# Designing a minibinder for a Chitinophaga PLAT domain

The starting design is a helical minibinder of 77 residues with no reliably predicted position on its target, a PLAT domain-containing protein from Chitinophaga. All structures and binding outcomes here are computed, and none comes from an experiment.

Target sequence: MVETEVKSNTRSRNWHAKSVGKLTGPPYTITVIGEVGSGTAAPALKKNERKEDKKPGVLYLTCVGGTTSDQYAKVLYTEVISSHEEFTKVHIDDANGHITEFNVTIIHN

Starting design: QSALFRALLRIFRARGGSERAYRYVMAAFRQVYDFIREVRDDLGLEDDPLFNAMLAQTRSDMRAMRAAYERYRAANQ

Folding the sequences together gives this model.
């Protein structure tokens, strides 16, 4: 790895992302589900509106309240998007660095 | 009501609150519901209270969308 983000120690697993919609037009949706180490407050996912140097086609989310615990809590993020293919990948970080990155499953109905 | 509900309600209204718009946004809710259930089932977590709470929230949003549609129909009669 060259020029990489510092890796976060936040524990996470079982990430899935799916984008769905009709070929004939909007609305389209993306939904992200995962499990994150829980702390004193429930963890959550938020859209990262401020990340510089975003790559095209990548949904950037920030995990809030994640920990190194092996007591997992579920997180869910969903958004109405402009096309099935607006996002092909999800990138998740937190205040401590990079958590994970994975592909979006695109479903046409 | 969730952030997804608010976004889909805006789209429903922007499309004139029609039956076609209603069916379209309800299909989006069903797709989200089915995906959450699919992940729960794939992980073997059928009794997990947090997944079941997410499914219940989606059902609640769908009921609220149906109620919004009925109010819109009544206002346009």
């Amino acid at each position: 790895m060259v020029e990489t983000e510092v890796k976060s120690n936040t524990r996470s697993r079982n990430w899935h992302a799916k984008s769905v919609g009709k070929l004939t037009g909007p609305p389209y949706t993306i939904t992200v589900i995962g499990e994150v180490g829980s702390g004193t407050a429930a963890p959550a996912l938020k859209k990262n509106e401020r990340k510089e140097d975003k790559k095209p086609g990548v949904l950037y989310l920030t995990c809030v309240g994640g920990t190194t615990s092996d007591q997992y809590a579920k997180v869910l993020y969903t958004e109405v998007i402009s096309s099935h293919e607006e996002f092909t990948k999800v990138h998740i970080d937190d205040a401590n660095g990079h958590i994970t990155e994975f592909n979006v499953t695109i479903i046409h109905n | 009501q969730s952030a997804l509900f608010r976004a889909l309600l805006r789209i429903f209204r922007a499309r004139g609150g029609s039956e076609r718009a209603y069916r379209y946004v309800m299909a989006a809710f069903r797709q989200v519901y089915d995906f959450i259930r699919e992940v729960r089932d794939d992980l073997g977590l059928e009794d997990d209270p947090l997944f079941n709470a997410m499914l219940a929230q989606t059902r609640s949003d769908m009921r609220a969308m149906r109620a919004a549609y009925e109010r819109y129909r009544a206002a346009n009669q």

Each round makes replacements in the parent, the best binder so far. Target residues are labelled as such; all others are the binder's.

## Round 1: L4F

Q: L4, in helix 1, has no dependable contacts to start from. Which way does L4F shift affinity?

A: Predicted affinity rises, and the variant becomes the parent. F4 lies against target strand residues T78, E79 and V80, where its broad ring may help seat the binder.

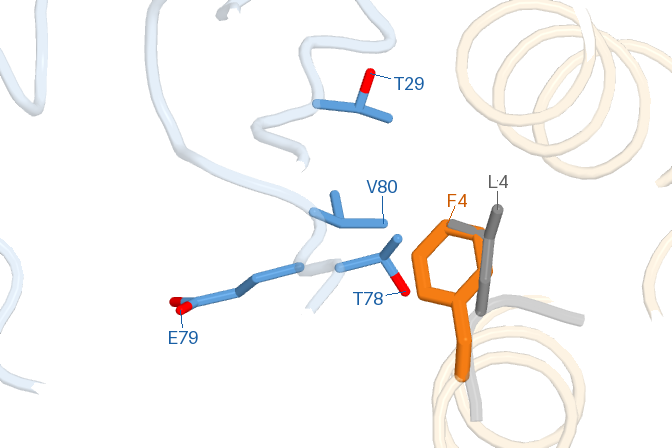
L4F beside target T78, E79 and V80, with the old side chain gray, the new one orange and target residues blue. The close-ups each come from a single predicted structure, whose polar contacts are dashed; some don't hold up in repeat predictions, and the text doesn't count them.

## Round 2: L50I

Q: L50, in helix 3, rests against target K74. How does L50I affect the favourability of binding?

A: It is predicted to change little, so the parent stays. I50 also meets target K74, suggesting that either branching pattern fits.

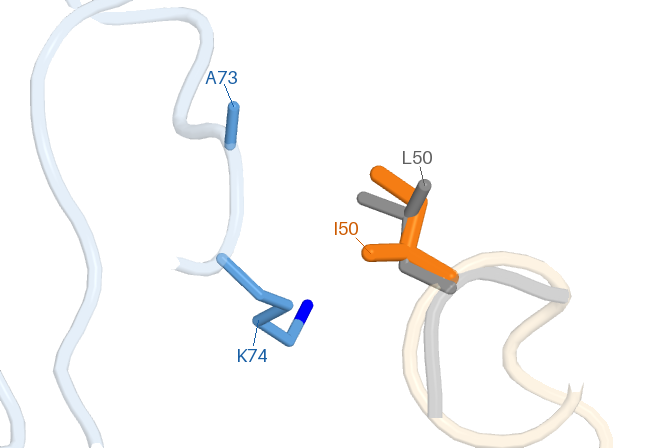
L50I beside target A73 and K74.

## Round 3: F4T

Q: F4 touches target T78, E79 and V80. Would F4T be preferred over the parent?

A: No, the two are expected to bind about equally, and F4 stays. T4 reaches only target T78. Y24 gains target V80, M54 shifts from target L76 to I33, and Q31 loses its hydrogen bond to the target T29 backbone. The gains may offset the losses.

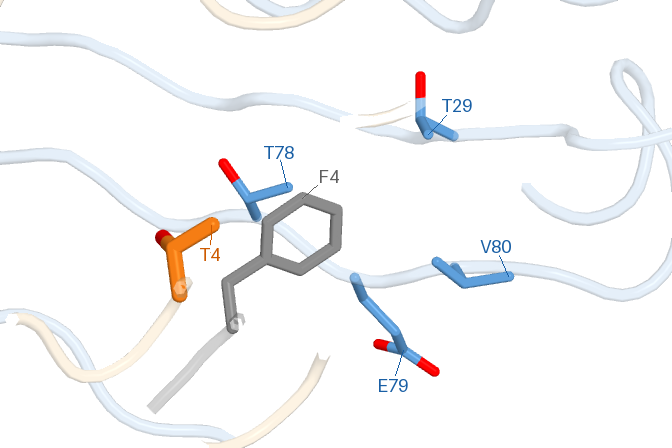
F4T beside target T78, E79 and V80.

## Round 4: A27E

Q: A27, in helix 2, touches target loop residue P27. Is A27E likely to hurt the interaction?

A: No, it is predicted to help greatly and is carried forward. E27 keeps that contact and forms a salt bridge with target K22. Pairing a carboxylate with this lysine probably explains the gain.

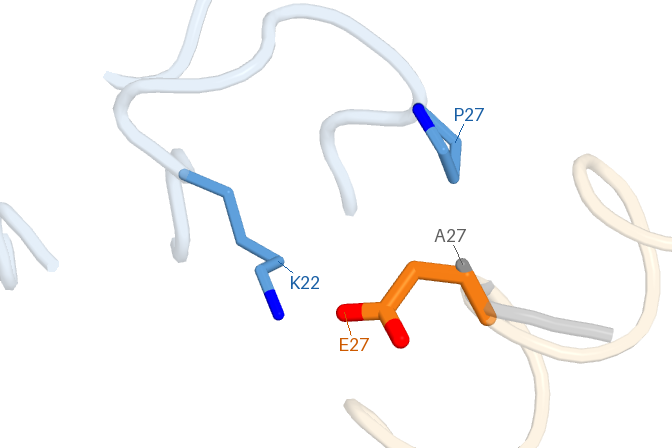
A27E beside target K22 and P27.

## Round 5: E27I+R59E

Q: E27 pairs with target K22 and touches target P27, while R59, in helix 3, has no lasting target contact. Would E27I+R59E help or hurt?

A: It hurts predicted binding and is dropped. I27 keeps only target P27, and E59 finds no steady partner. I11 gains target V80, but Q31 loses its bond to the target T29 backbone. The missing salt bridge is the likeliest cause, though neither replacement is tested alone.

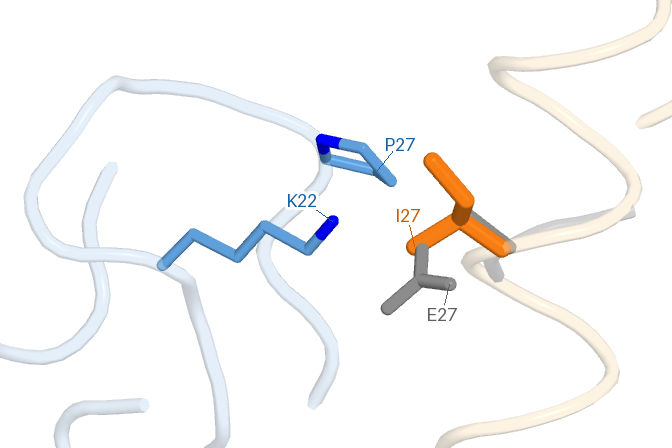
E27I beside target K22 and P27.

## Round 6: D48E

Q: Loop residue D48 forms a salt bridge with target K74. In which direction does D48E move affinity?

A: Neither; modelled affinity is about level, and the parent stays. E48 makes no steady target contact, so this bridge seems dispensable, perhaps because water competes for exposed charges.

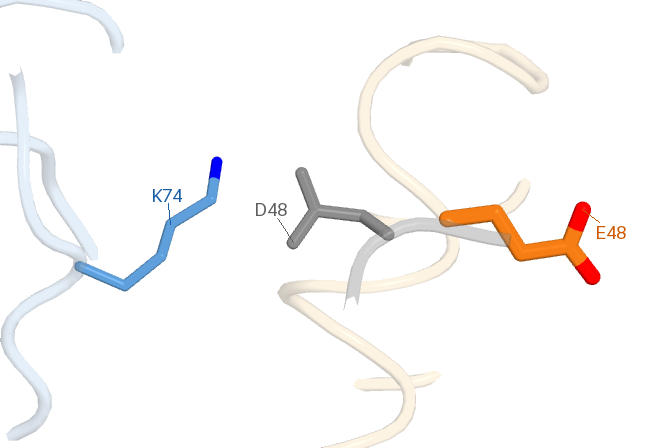
D48E beside target K74.

## Round 7: F4Q+D48S

Q: F4 covers target T78, E79 and V80, and D48 pairs with target K74. What does F4Q+D48S do to the favourability of binding?

A: It falls sharply in the prediction, and the pair is discarded. Q4 retains only target T78, and S48 loses the bridge. I11 and Y24 gain target V80, while I36 leaves target I33 and M54 leaves target L76. Similar losses at positions 4 and 48 are tolerated separately, so their combination or the wider repacking may be responsible.

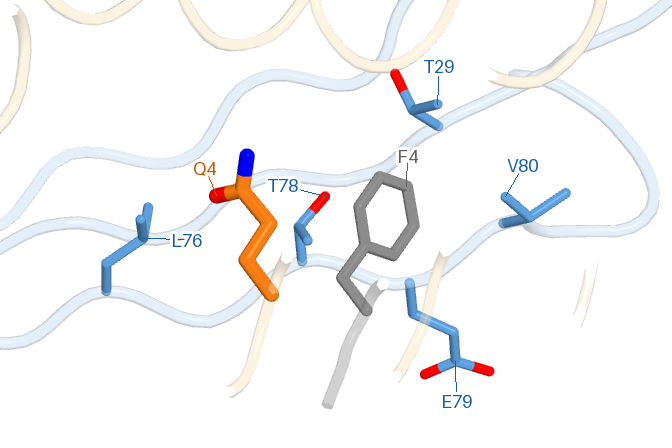
F4Q beside target L76, T78, E79 and V80.

## Round 8: F35E+I36F

Q: In helix 2, F35 spans target H16, A17, K18, T31 and I33, and I36 meets target I33 and L76. Would F35E+I36F be favoured over the parent?

A: No, the parent is predicted to bind far better and stays. The binder's E35 touches target T31 and bridges to target K18, but E38 loses its own bridge to that lysine. F36 meets target T31 and L76. Neither new residue reaches target I33, and V39 leaves target H16. Poorer nonpolar coverage of these strands probably drives the drop.

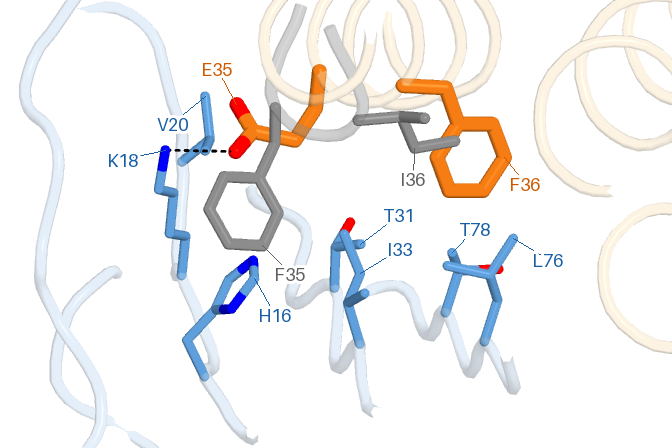
F35E+I36F beside target H16, K18, T31, I33 and L76.

## Round 9: V32S

Q: V32, in helix 2, sits against target T78. Is V32S likely to harm the interaction?

A: No, computed binding is much the same, and V32 stays. S32 hydrogen-bonds to target T31 and T78, plausibly making up for reduced nonpolar contact.

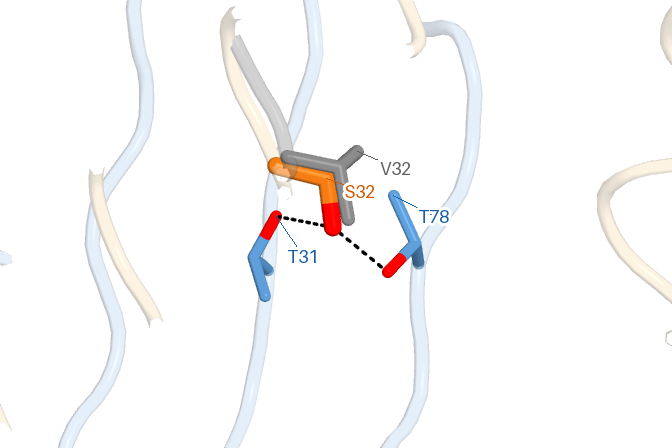
V32S beside target T31 and T78.

## Round 10: L43R+L50D

Q: L43, in helix 2, touches target H16, and L50 touches target K74. Does L43R+L50D help or hurt?

A: It helps predicted binding greatly, and both replacements enter the parent. R43 meets target N14 and forms a salt bridge with target E35, while D50 lies against target K74. Both changes plausibly improve charge matching, but their shares cannot be separated.

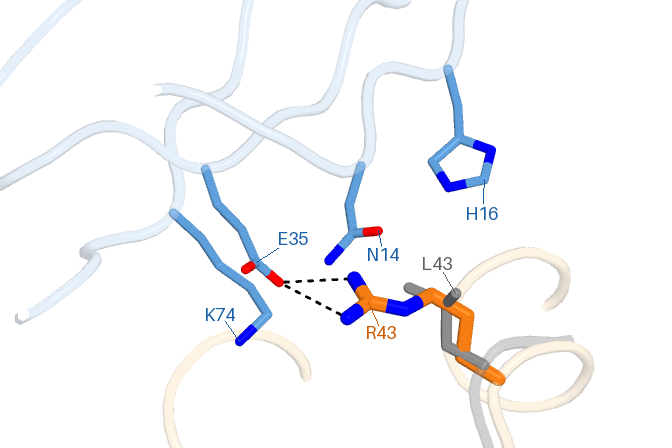
L43R beside target N14, H16, E35 and K74.

## Round 11: F4L

Q: F4 still lies across target T78, E79 and V80. Which way does F4L, restoring the starting residue, shift affinity?

A: Predicted affinity drops steeply, so F4 stays. L4 reaches only target T78, although D50 gains a bridge to target K74. Threonine has the same limited reach without a penalty in an earlier parent, so contacts alone do not explain this.

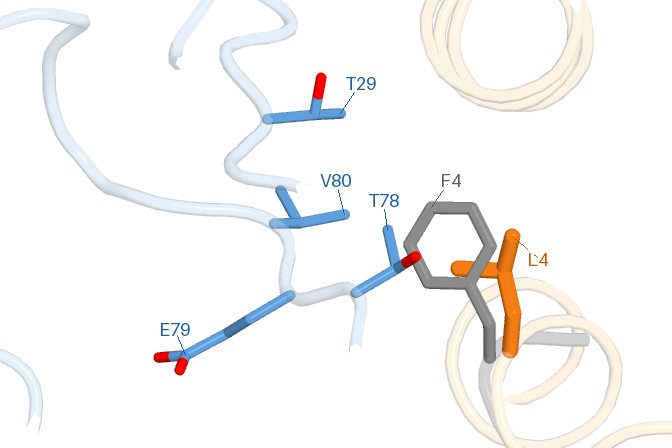
F4L beside target T78, E79 and V80.

## Round 12: A28F

Q: A28, in helix 2, touches target P27. How does the favourability of binding respond to A28F?

A: It is computed to fall greatly, and A28 stays. F28 contacts target P27, Y28 and T29, but E27 loses its salt bridge, Q31 its bond to the target T29 backbone, and F51 its contact with target I33. The bulky ring probably pushes the binder out of register.

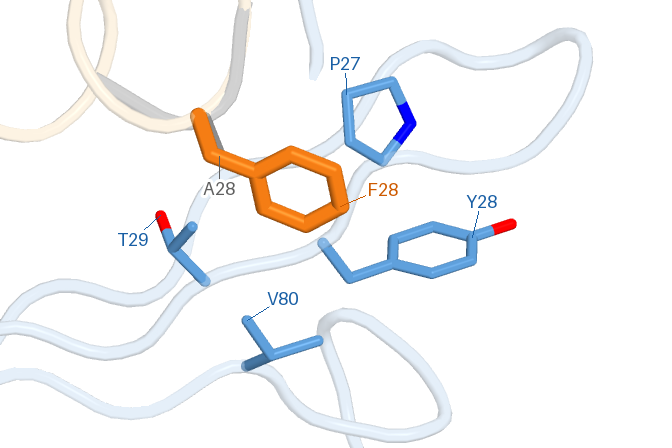
A28F beside target P27, Y28 and T29.

## Round 13: Q31I+F35M

Q: Q31, in helix 2, touches target V20 and hydrogen-bonds to target P27 and T29. F35 covers the target patch around H16 and I33. Would Q31I+F35M be preferred to the parent?

A: No, the parent is expected to bind far better and is kept. I31 touches the same residues, but its side chain cannot hydrogen-bond. M35 meets target K18, V20 and T31, giving up target H16, A17 and I33, and E38 loses its salt bridge. Lost hydrogen bonds and lost ring coverage may both contribute.

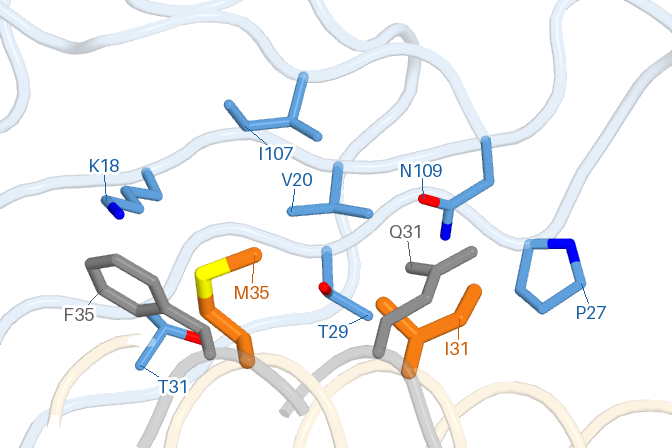
Q31I+F35M beside target K18, V20, P27, T29 and T31.

## Round 14: D50Y

Q: D50 rests against target K74. Is D50Y likely to hurt the interaction?

A: Yes, predicted binding weakens, so D50 stays. Y50 touches target A73 and K74, but R43 now sits close to that lysine. Removing the acid may leave repulsion between these positive charges uncompensated.

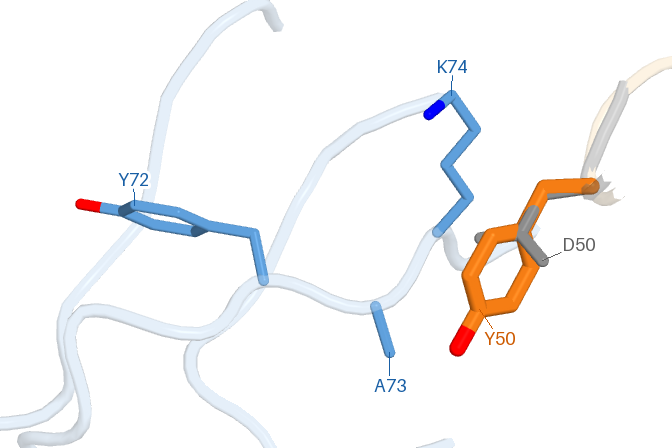
D50Y beside target Y72, A73 and K74.

## Round 15: Y24W

Q: Y24, in helix 2, lies on target P26 and P27. Would Y24W help or hurt?

A: Neither, really, as modelled, and Y24 stays. W24 covers the same prolines, and D50 gains a hydrogen bond to the target K74 backbone. Either aromatic side chain seems to suit the proline rings.

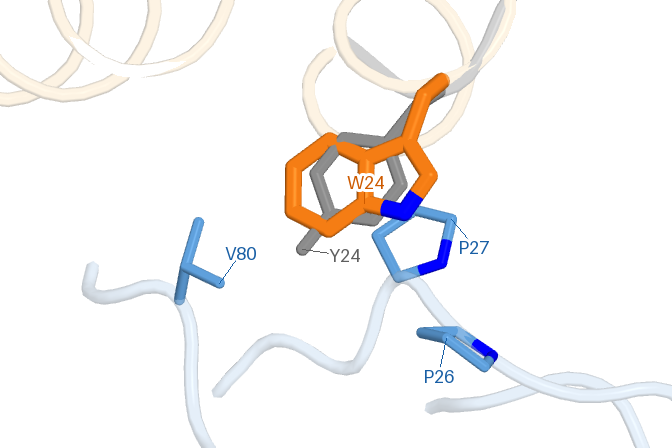
Y24W beside target P26, P27 and V80.

## Round 16: F4I

Q: F4 contacts target T78, E79 and V80. In which direction does F4I move affinity?

A: Downward, by prediction, so the parent stays. I4 touches only target T78, and F51 loses target I33. As with leucine, hydrophobicity alone seems insufficient to stand in for the ring.

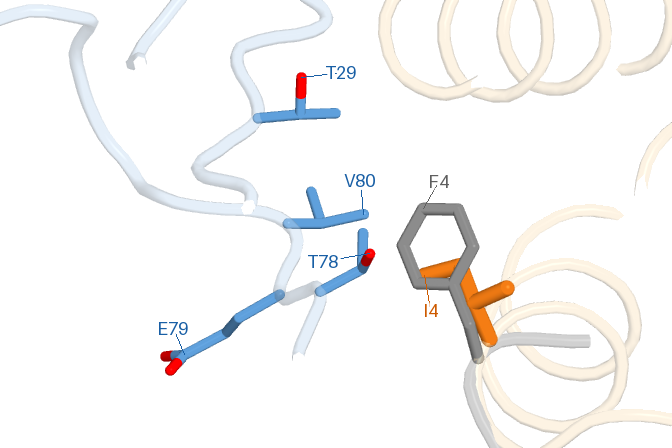
F4I beside target T78, E79 and V80.

## Round 17: L8Q

Q: L8, in helix 1, just grazes target V80. How does L8Q affect the favourability of binding?

A: It is predicted to fall, and L8 stays. Q8 likewise only brushes target V80, while Q31 gains packing against target T29 and F51 leaves target I33. The local contacts explain little; leucine may instead support the binder's fold.

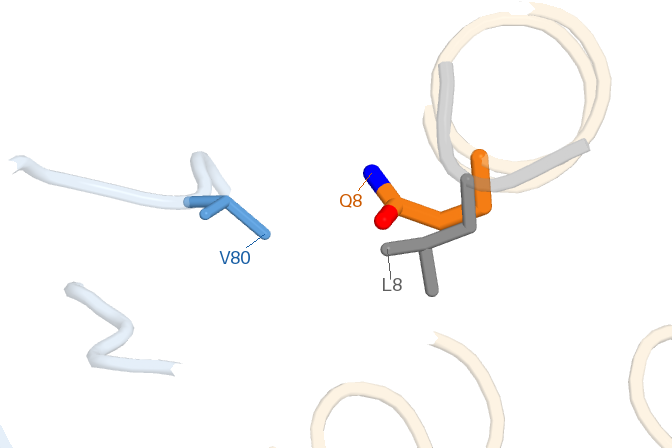
L8Q beside target V80.

## What this target wants from a binder

The best design carries L4F+A27E+L43R+L50D. It has a confidently modelled interface and is predicted to bind far better than the start.

Final design: QSAFFRALLRIFRARGGSERAYRYVMEAFRQVYDFIREVRDDRGLEDDPDFNAMLAQTRSDMRAMRAAYERYRAANQ

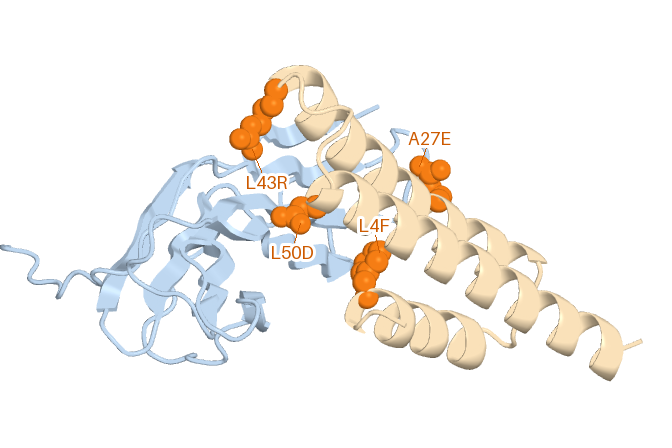
The final complex, with the target pale blue, the binder pale orange and side chains that differ from the start as orange spheres.

Helix 2 carries most of the interface. The predictions favour a nonpolar centre, with F35, I36 and V39 covering the target's strands around I33, supported by F51 and M54 from helix 3. Near the target's proline loop, they favour an aromatic residue at 24, a small one at 28 and hydrogen-bonding glutamine at 31. The evidence for 31, 35 and 36 comes from paired replacements.

Around this centre, they favour complementary charges: glutamate at 27 for target K22, and arginine at 43 together with aspartate at 50 for target E35 and K74. Phenylalanine is the best-supported choice at 4, although threonine matches it in an early parent. Position 32 tolerates serine, and 48 tolerates glutamate.

The predictions argue against leucine or isoleucine at 4, glutamine at 8, a bulky ring at 28, tyrosine at 50, and giving up central packing for a salt bridge that merely displaces another.